# An antibody Fv at the helical face of an aromatic-ring-hydroxylating dioxygenase

The starting design is an antibody Fv that sits across a helical stretch of an aromatic-ring-hydroxylating dioxygenase from Gammaproteobacteria bacterium BRH_c0, with heavy CDR-H2 making most of the contacts. All structures and binding outcomes described here come from computation, not measurement.

Target: MTNLAVEKPDNLAPHTDRIAVGSPLYNQIVEHLYDEAALLDNLDLRTWQKSFTDDILYQAPVQITGRKSERLPKKRQMMHLFENYFSMEMRIHKVHDTAVCWAEEPRSRTRRLITNIRAWKTETENELSVVSYFLIPRNRFESNEYQILSGERQDRFRLIDGELKLARRNIILDMSVLSMPNLAIFL

Starting design: VH: QVQLVQSGSEVKKPGASVKVSCKASGYTFTDHVISWVRQAPGQGLEWMGWIYPKVDYEKYGNNLQGRVTVTTDTSTATAYMEVRSLTSDDTAVYYCARDSNPNYPGDMGVWGQGTLVTVSS VL: DVVMTQSPLSLPVTLGQPASISCRSSQSLLESRFNRPLNWFQQRPGQSPRRLIYKISNRASGVPDRFSGSGSGTTFTLKISRVEAEDVGIYYCMQALHLLLTFGQGTKVEIK

This is the structural model for those sequences.
């Protein structure tokens, strides 16, 4: 079973309490997202995981782009990815085990560009809503390919002891599900 | 109802390989870790390895690493365990077991019926 | 590797009397994040193992309340308050803290 139908996340909070661009909190959010991109580009995934909440949900819904007659009303959403803390930890272990086994092979390069950052306070104290766009050129040396991934991230962060922790990441990929069945990188 | 049904007993000669199947039903196969455990006659339980189909990632116990391969076929909800280069020391009952909690693997809450593998010349 | 040591390895008991099995780990099993420290299994003669206790002290579904688990850190105990004939078999502890799982040697419970 390669595609799972799950309930859509309940993400109905209105974006009404904007965190102003250039405010100290906005700047902290931007710094966090830039530091995160650097961790991911350098495959420092263990440091990245320290920024998760225990109840993290990390998901990439399938985008249904078929004809209207092929769409059925459903309460469930198909997912490319649907991860919790444990499954994310296992994916991180897999990356590290693979990197150790292939120490002589060239690594792919990524340059995560995170932009168009908008942020709001939410109905939950110390929880912030953050939307960002990503553009990720990927240079794979072994295949002479240059790939571009783009899309949007819809995040919930919790501010815990002065630090931002990722509680929710919903990823909207610009590519169709048929083009990207096996995502090998974290977004 | 969660069930794990294993393949039947096998008799093998030293140097051969054996592949034991474990057919899962009653749950979403990819959401849970499957472990393999063996028990030589009159001996205790020995964990051999696990596989997590959701991530396609596996780990092995130190005592058999290199001779054991665990795999899955998600289209049939079946886990497999293969032991290569068999010796008489590999004569055992082999079990598959599933964790009960997809958020906390390692508790082996559901077990298969066991598969006796006998290695003799 | 975490080594799990059970004591005793053979436990003859009288029906209706209490029984106690000890399990000691070579490393502390405290882990608050996943709460996966220690499980107990029962294997009756001729049967597959079954889970008795998970997360140190929680009885699995269908396990009688005469079974209880306790402990922390490196020392853990399975108790049977009143042994019944159906309790004959081998009991195993298992650590689940690390990605590499380890069983104890087993304790054979017999009616004397």
């Amino acid at each position: 079973m390669t595609n799972l139908a799950v309930e859509k996340p309940d993400n109905l909070a209105p974006h009404t309490d904007r965190i102003a661009v250039g405010s100290p909190l906005y700047n902290q959010i931007v710094e966090h997202l830039y530091d995160e991109a650097a961790l991911l580009d350098n495959l420092d995934l263990r440091t990245w995981q320290k920024s998760f909440t225990d109840d993290i949900l990390y998901q990439a819904p399938v985008q249904i782009t078929g004809r209207k007659s092929e769409r059925l009303p459903k309460k469930r959403q198909m997912m490319h990815l649907f991860e919790n803390y444990f499954s994310m930890e296992m994916r991180i272990h897999k990356v590290h085990d693979t990197a150790v086994c292939w120490a002589e092979e060239p690594r792919s390069r990524t340059r995560r560009l995170i932009t168009n950052i908008r942020a709001w306070k939410t109905e939950t104290e110390n929880e912030l809503s953050v939307v960002s766009y990503f553009l990720i050129p990927r240079n794979r040396f072994e295949s002479n390919e240059y790939q571009i991934l783009s899309g949007e991230r819809q995040d919930r962060f919790r501010l815990i002891d002065g630090e931002l922790k990722l509680a929710r990441r919903n990823i909207i990929l610009d590519m169709s599900v048929l083009s990207m069945p096996n995502l090998a990188i974290f977004l | 109802q969660v069930q794990l049904v294993q393949s039947g007993s096998e008799v093998k000669k030293p140097g051969a390989s054996v592949k034991v199947s474990c057919k899962a039903s009653g749950y979403t196969f990819t959401d849970h870790v499957i472990s393999w455990v063996r028990q030589a006659p009159g001996q205790g339980l020995e964990w051999m390895g696990w596989i997590y189909p959701k991530v396609d990632y596996e780990k092995y116990g130190n005592n058999l690493q290199g001779r054991v391969t665990v795999t899955t076929d998600t289209s049939t909800a079946t886990a497999y365990m293969e032991v290569r280069s068999l010796t008489s020391d590999d004569t055992a009952v082999y079990y598959c077991a599933r964790d009960s909690n997809p958020n906390y693997p390692g508790d082996m809450g559901v077990w298969g019926q066991g598969t006796l593998v006998t290695v003799s010349s | 590797d975490v080594v799990m040591t059970q004591s005793p390895l053979s436990l003859p008991v009288t029906l209706g009397q209490p029984a106690s099995i000890s399990c000691r780990s070579s490393q502390s099993l405290l882990e608050s994040r996943f709460n996966r420290p220690l499980n107990w299994f029962q294997q009756r003669p001729g049967q597959s193992p079954r889970r008795l206790i998970y997360k140190i002290s929680n009885r699995a579904s269908g396990v009688p309340d005469r079974f209880s688990g306790s402990g922390s850190g490196t020392t853990f105990t399975l108790k049977i308050s009143r042994v019944e004939a159906e309790d004959v078999g081998i009991y195993y502890c298992m650590q689940a803290l690390h990605l590499l799982l380890t069983f104890g040697q087993g304790t054979k419970v017999e009616i004397k």

Residues are numbered sequentially along each chain. Heavy W50, Y52, V55 and Y57 and light L99 surround target M90, while heavy Y52 and P105 rest on target F86. Around this hydrophobic centre, heavy K54 hydrogen-bonds to the backbone of target F82, heavy N103 to target N84, and the backbones of heavy V55 and D56 to target K94. Heavy Y57 and K59 engage target D97. Light R33 forms a salt bridge with target D54 and joins light F34 against target Y85.

## The helical face and its flanks

Per the model, heavy Y52N + heavy V55T + light R36P probably impairs recognition of the target severely. The variant has no reliable pose, so only the former contacts can guide interpretation. Heavy Y52 covers target F86, S87 and M90, and heavy V55 lies on target M90 and R91. Smaller or more polar replacements plausibly leave that surface poorly covered, although the proline may also disturb CDR-L1.

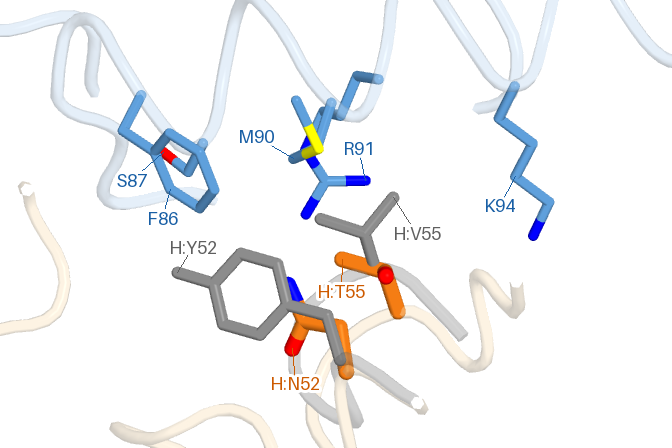
Heavy V55T and Y52N, laid onto the earlier pose near target F86, S87, M90, R91 and K94, with old side chains gray, new ones orange and target residues blue. Dashes in these pictures mark polar contacts in a single prediction; some don't hold up in repeat predictions, and the text doesn't count them.

The predicted effect of light F34I + light L99F on binding is strongly detrimental, and the binder cannot be placed with confidence. Isoleucine lacks the flat ring that light F34 sets against target Y85, and phenylalanine may crowd the space light L99 occupies beside target M90 and H93.

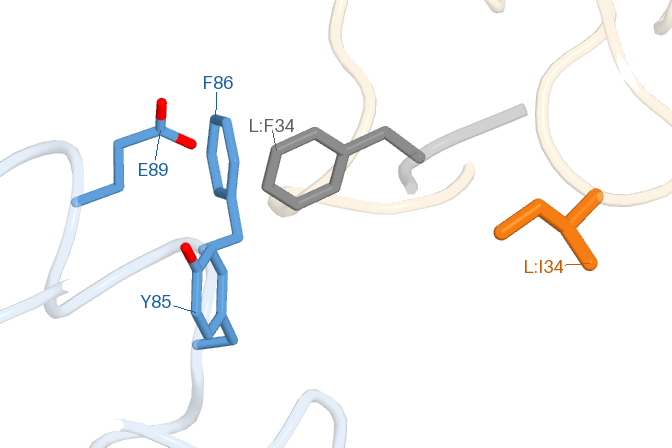
Light F34I, laid onto the earlier pose beside target Y85, F86 and E89.

Once heavy V55W + heavy M108G is made, the binder is expected to grip the target more tightly than the starting design does, and this variant becomes the running best. The pose shifts. Tryptophan keeps valine's contacts with target M90 and R91, extends to E83 and L183, and hydrogen-bonds to S87. Its broad ring and polar NH seem suited to this mixed surface. Heavy position 108 makes no steady contact in either form, though an indirect contribution remains possible.

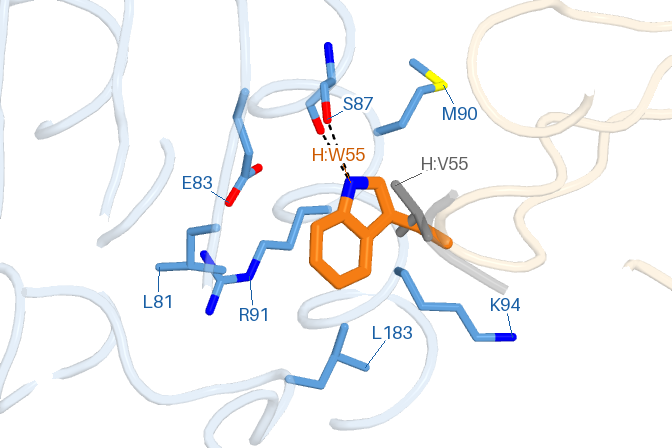
Heavy V55W among target L81, E83, S87, M90, R91, K94 and L183.

The heavy V33I + light L97S variant is predicted to bind more strongly than the running best, and both substitutions are carried forward. Isoleucine lies on target F86 as valine did, while light position 97 stays clear of the target. The pose moves again, bringing heavy W55 against target L81. The extra carbon may improve the fit, but its share cannot be separated from the serine's.

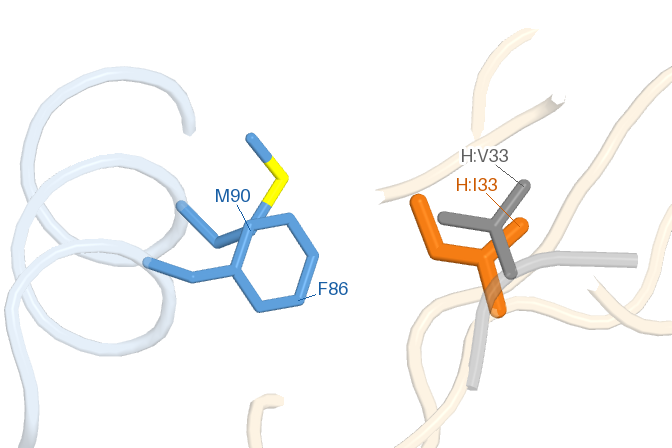
Heavy V33I near target F86 and M90.

Per the model, heavy Y52K + heavy P102G probably weakens recognition greatly, leaving no dependable pose. A flexible, charged lysine seems a poor substitute for a ring over target F86 and M90. Heavy P102 only grazes target F86, but glycine there could loosen CDR-H3.

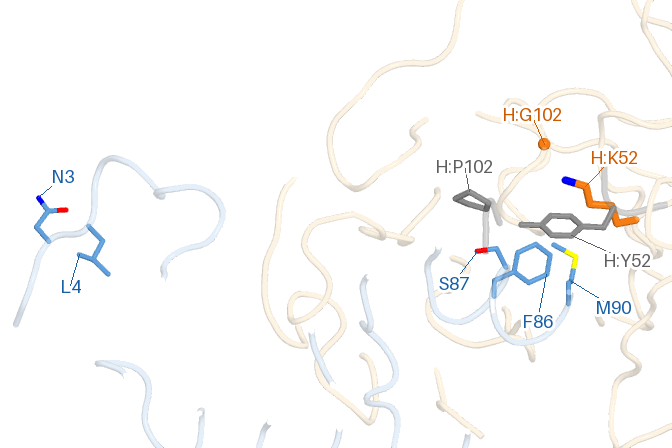
Heavy Y52K and P102G, with target N3, L4, F86, S87 and M90.

The computed effect of heavy P105E + light L30K + light L101Y is favorable, making this the running best. None of the new side chains touches the target steadily, and the contacts of heavy P105 with target F86 and heavy Y57 with target M90 are lost. In exchange, heavy P102 settles on target F86, and heavy N103 rests against target N84 and hydrogen-bonds to the F86 backbone. A reseated CDR-H3 may explain the gain, though no single substitution can be credited.

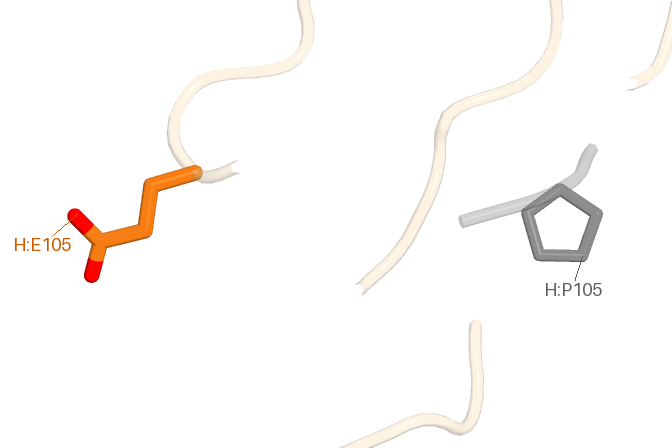
Heavy P105E, with the old binder laid onto the new pose and no target residue close enough to be drawn.

## The CDR-H2 footprint and the light-chain edge

Once heavy K54N + heavy Y57R is made, the binder is predicted to hold the target far more loosely than the running best does, with its placement uncertain. Asparagine may be too short to reach the target F82 backbone as lysine does. Arginine could in principle pair with target D97, but it lacks the ring that heavy Y57 lays along target H93 and K94, and it brings positive charge near that lysine.

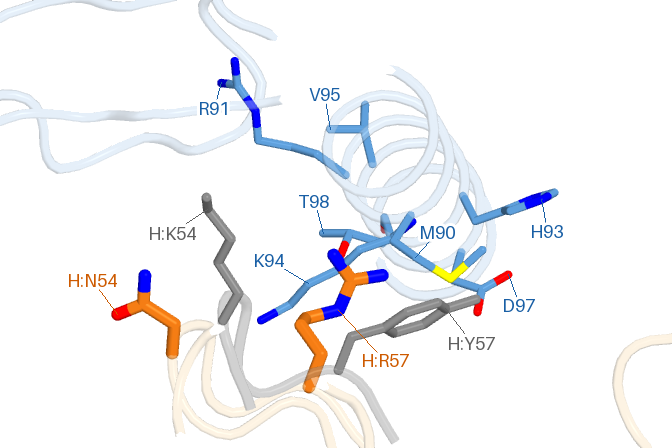
Heavy Y57R and K54N, laid onto the earlier pose near target M90, H93, K94 and D97.

The heavy D31S + heavy Y52H + heavy W55N variant is expected to show much weaker binding, and no trustworthy pose emerges. Heavy D31 only brushes target F86, so shrinking the two central aromatic residues is the likelier cause. Asparagine in particular cannot span the surface tryptophan covers between target L81 and L183.

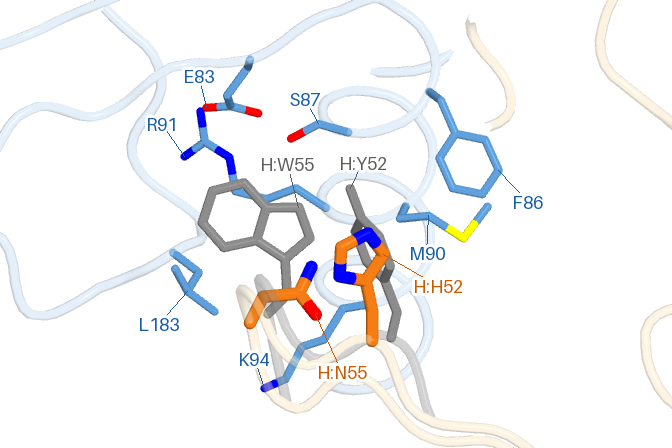
Heavy W55N and Y52H, laid onto the earlier pose near target E83, F86, S87, M90, R91 and L183.

Per the model, heavy Y52F + light S97L probably impairs recognition. Phenylalanine preserves the packing on target F86, S87 and M90, and the restored leucine makes no steady contact. Elsewhere, heavy K54 leaves target S87 and heavy N103 loses its backbone hydrogen bond, while heavy T28 reaches target N3 and heavy Y57 regains target M90. The ring appears sufficient for the local packing, and the loss could stem from either the missing hydroxyl or the light-chain reversion.

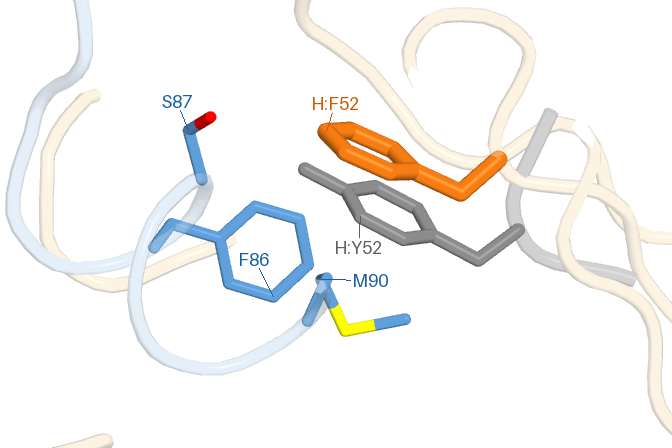
Heavy Y52F against target F86, S87 and M90.

The modelled effect of light R33N + light L99E is detrimental. The salt bridge from light R33 to target D54 disappears, and asparagine instead contacts target R46 and H93. Glutamate gives up leucine's packing on target H93 and sits near target D97, where like charges should repel. Heavy N103 also loses its contacts, and added heavy-chain packing on target M90 apparently does not compensate.

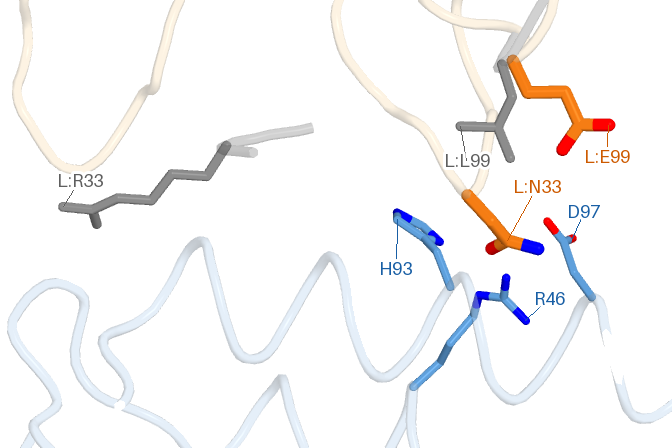
Light R33N and L99E near target R46, H93 and D97, with the old binder laid onto the new pose.

Once heavy W55K + light F34W is made, the binder is expected to grip far more loosely, and its position is unresolved. Lysine removes the broad ring and would put a positive charge near target R91 and K94. Tryptophan may also be too bulky where light F34 fits against target D54 and Y85.

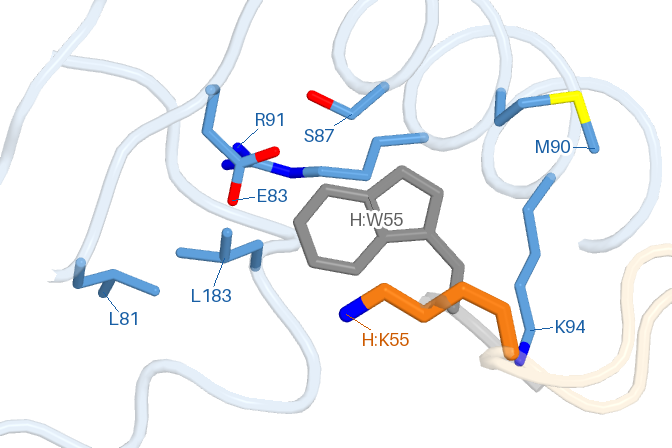
Heavy W55K among target L81, E83, S87, M90, R91, K94 and L183.

The heavy W55Q + heavy Y104L variant is predicted to bind more weakly than the running best. Glutamine retains packing on target M90 and R91 and forms hydrogen bonds to S87 and R91, but no longer reaches L81, E83 or L183. This suggests that polar bonds do not replace tryptophan's coverage, although leucine also gives up the faint contact of heavy Y104 with target N84.

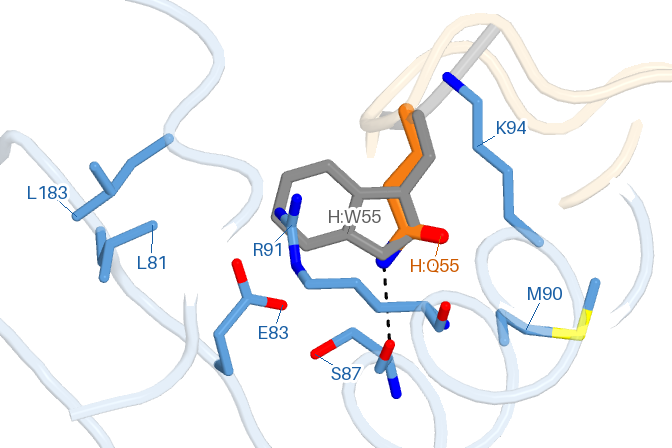
Heavy W55Q, with target L81, E83, S87, M90, R91, K94 and L183.

## The strand and loop beside the helix

Per the model, heavy K54W + heavy W55E probably damages recognition severely. In a shifted pose, the new tryptophan lies on target L4 and L81 and hydrogen-bonds to E83, but lysine's bond to the target F82 backbone is gone. Glutamate keeps packing only on target R91 and comes close to the like-charged E83. A tryptophan one position earlier does not appear to make up for this.

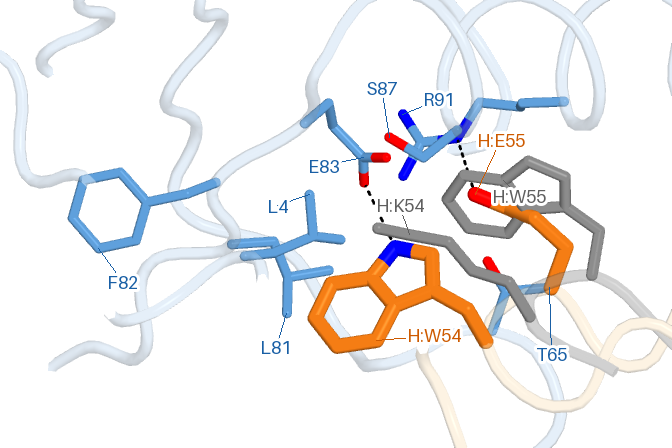
Heavy W55E and K54W near target L4, L81, F82, E83, S87 and R91.

The predicted effect of heavy Y57K + light R36V is strongly unfavorable, with no convincing pose. Light R36 has only a marginal contact with target F86, which points toward the tyrosine, though a structural role for the arginine is possible. As with heavy Y57R, a positive charge seems unable to replace a ring that both lies along target H93 and K94 and hydrogen-bonds to D97.

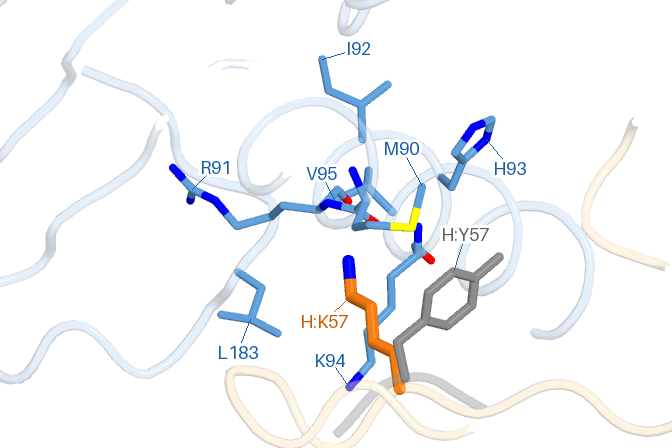
Heavy Y57K, laid onto the earlier pose near target M90, R91, H93 and K94.

Once heavy K54L + light R36W is made, the binder is predicted to grip more loosely than the running best does. Leucine cannot donate a side-chain hydrogen bond to the target F82 backbone and only skims L81 and S87, while tryptophan finds no steady contact. The pose shifts toward more packing on target M90, but heavy N103 disengages and light F34 trades target D54 for E89. The lysine may therefore help set the binder's orientation.

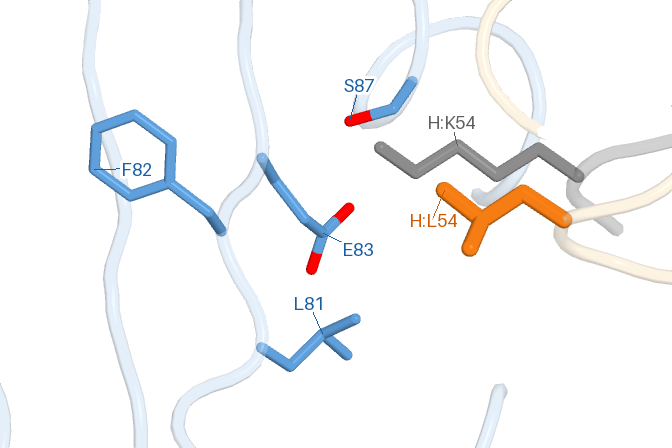
Heavy K54L beside target L81, F82, E83 and S87.

The heavy Y52Q + heavy N103Q variant is expected to show far weaker binding, and it yields no credible pose. Glutamine removes the ring over target F86 and M90, and the extra methylene at heavy position 103 may misplace the amide that bonds to the target F86 backbone.

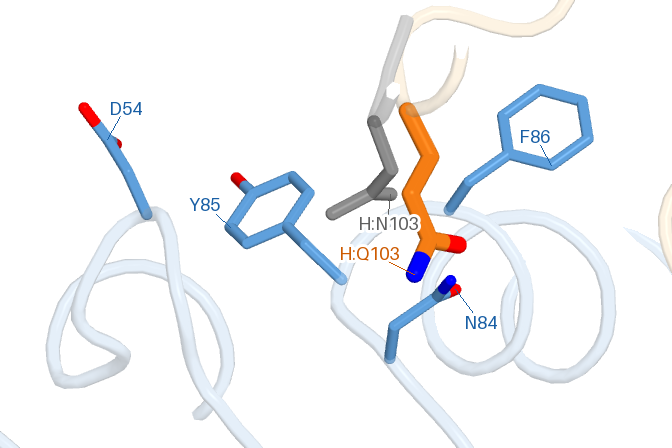
Heavy N103Q, laid onto the earlier pose near target D54, N84, Y85 and F86.

Per the model, heavy K54N + heavy N103Y + light R33F probably impairs recognition severely. Asparagine hardly reaches target F82 and S87. Tyrosine lies on target Y85 and F86 without the former backbone hydrogen bond, and phenylalanine exchanges the salt bridge to target D54 for packing on E89 and H93. Light F34 also loses its contacts. The added nonpolar contact seems a poor exchange for three polar anchors.

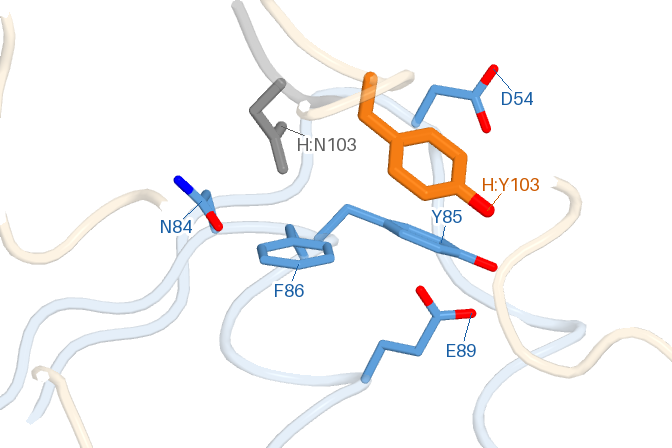
Heavy N103Y, with target D54, N84, Y85, F86 and E89.

## The interface as a whole

The best design overall carries heavy V33I + V55W + P105E + M108G and light L30K + L97S + L101Y. It is predicted to bind far better than the starting design, with a confidently modelled interface.

Final design: VH: QVQLVQSGSEVKKPGASVKVSCKASGYTFTDHIISWVRQAPGQGLEWMGWIYPKWDYEKYGNNLQGRVTVTTDTSTATAYMEVRSLTSDDTAVYYCARDSNPNYEGDGGVWGQGTLVTVSS VL: DVVMTQSPLSLPVTLGQPASISCRSSQSLKESRFNRPLNWFQQRPGQSPRRLIYKISNRASGVPDRFSGSGSGTTFTLKISRVEAEDVGIYYCMQASHLLYTFGQGTKVEIK

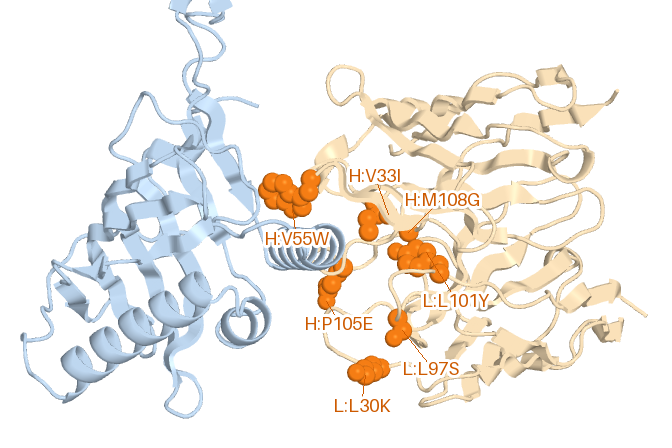
The whole final complex, with the target pale blue, the binder pale orange and the side chains that differ from the start as orange spheres.

Because substitutions are always made in combination, the preferences at individual positions are inferences. The predictions favor three aromatic residues in heavy CDR-H2: Y52 over target F86, S87 and M90, W55 across target L81, E83, M90, R91 and L183, and Y57 along target H93, K94 and D97. Heavy I33, N101 and P102 complete the cover of target F86. Light F34 supplies a moderately sized ring against target Y85, and light L99 an aliphatic side chain against target H93.

Around this core, the predictions favor polar partners of the right reach: heavy K54 for the target F82 backbone, heavy N103 for the target F86 backbone, heavy K59 for target D97 and light R33 for target D54. They disfavor smaller or charged replacements for the central rings, acidic residues near target E83 or D97, and nonpolar bulk in place of the polar anchors. Extra packing on target M90 does not appear to repay the loss of these contacts.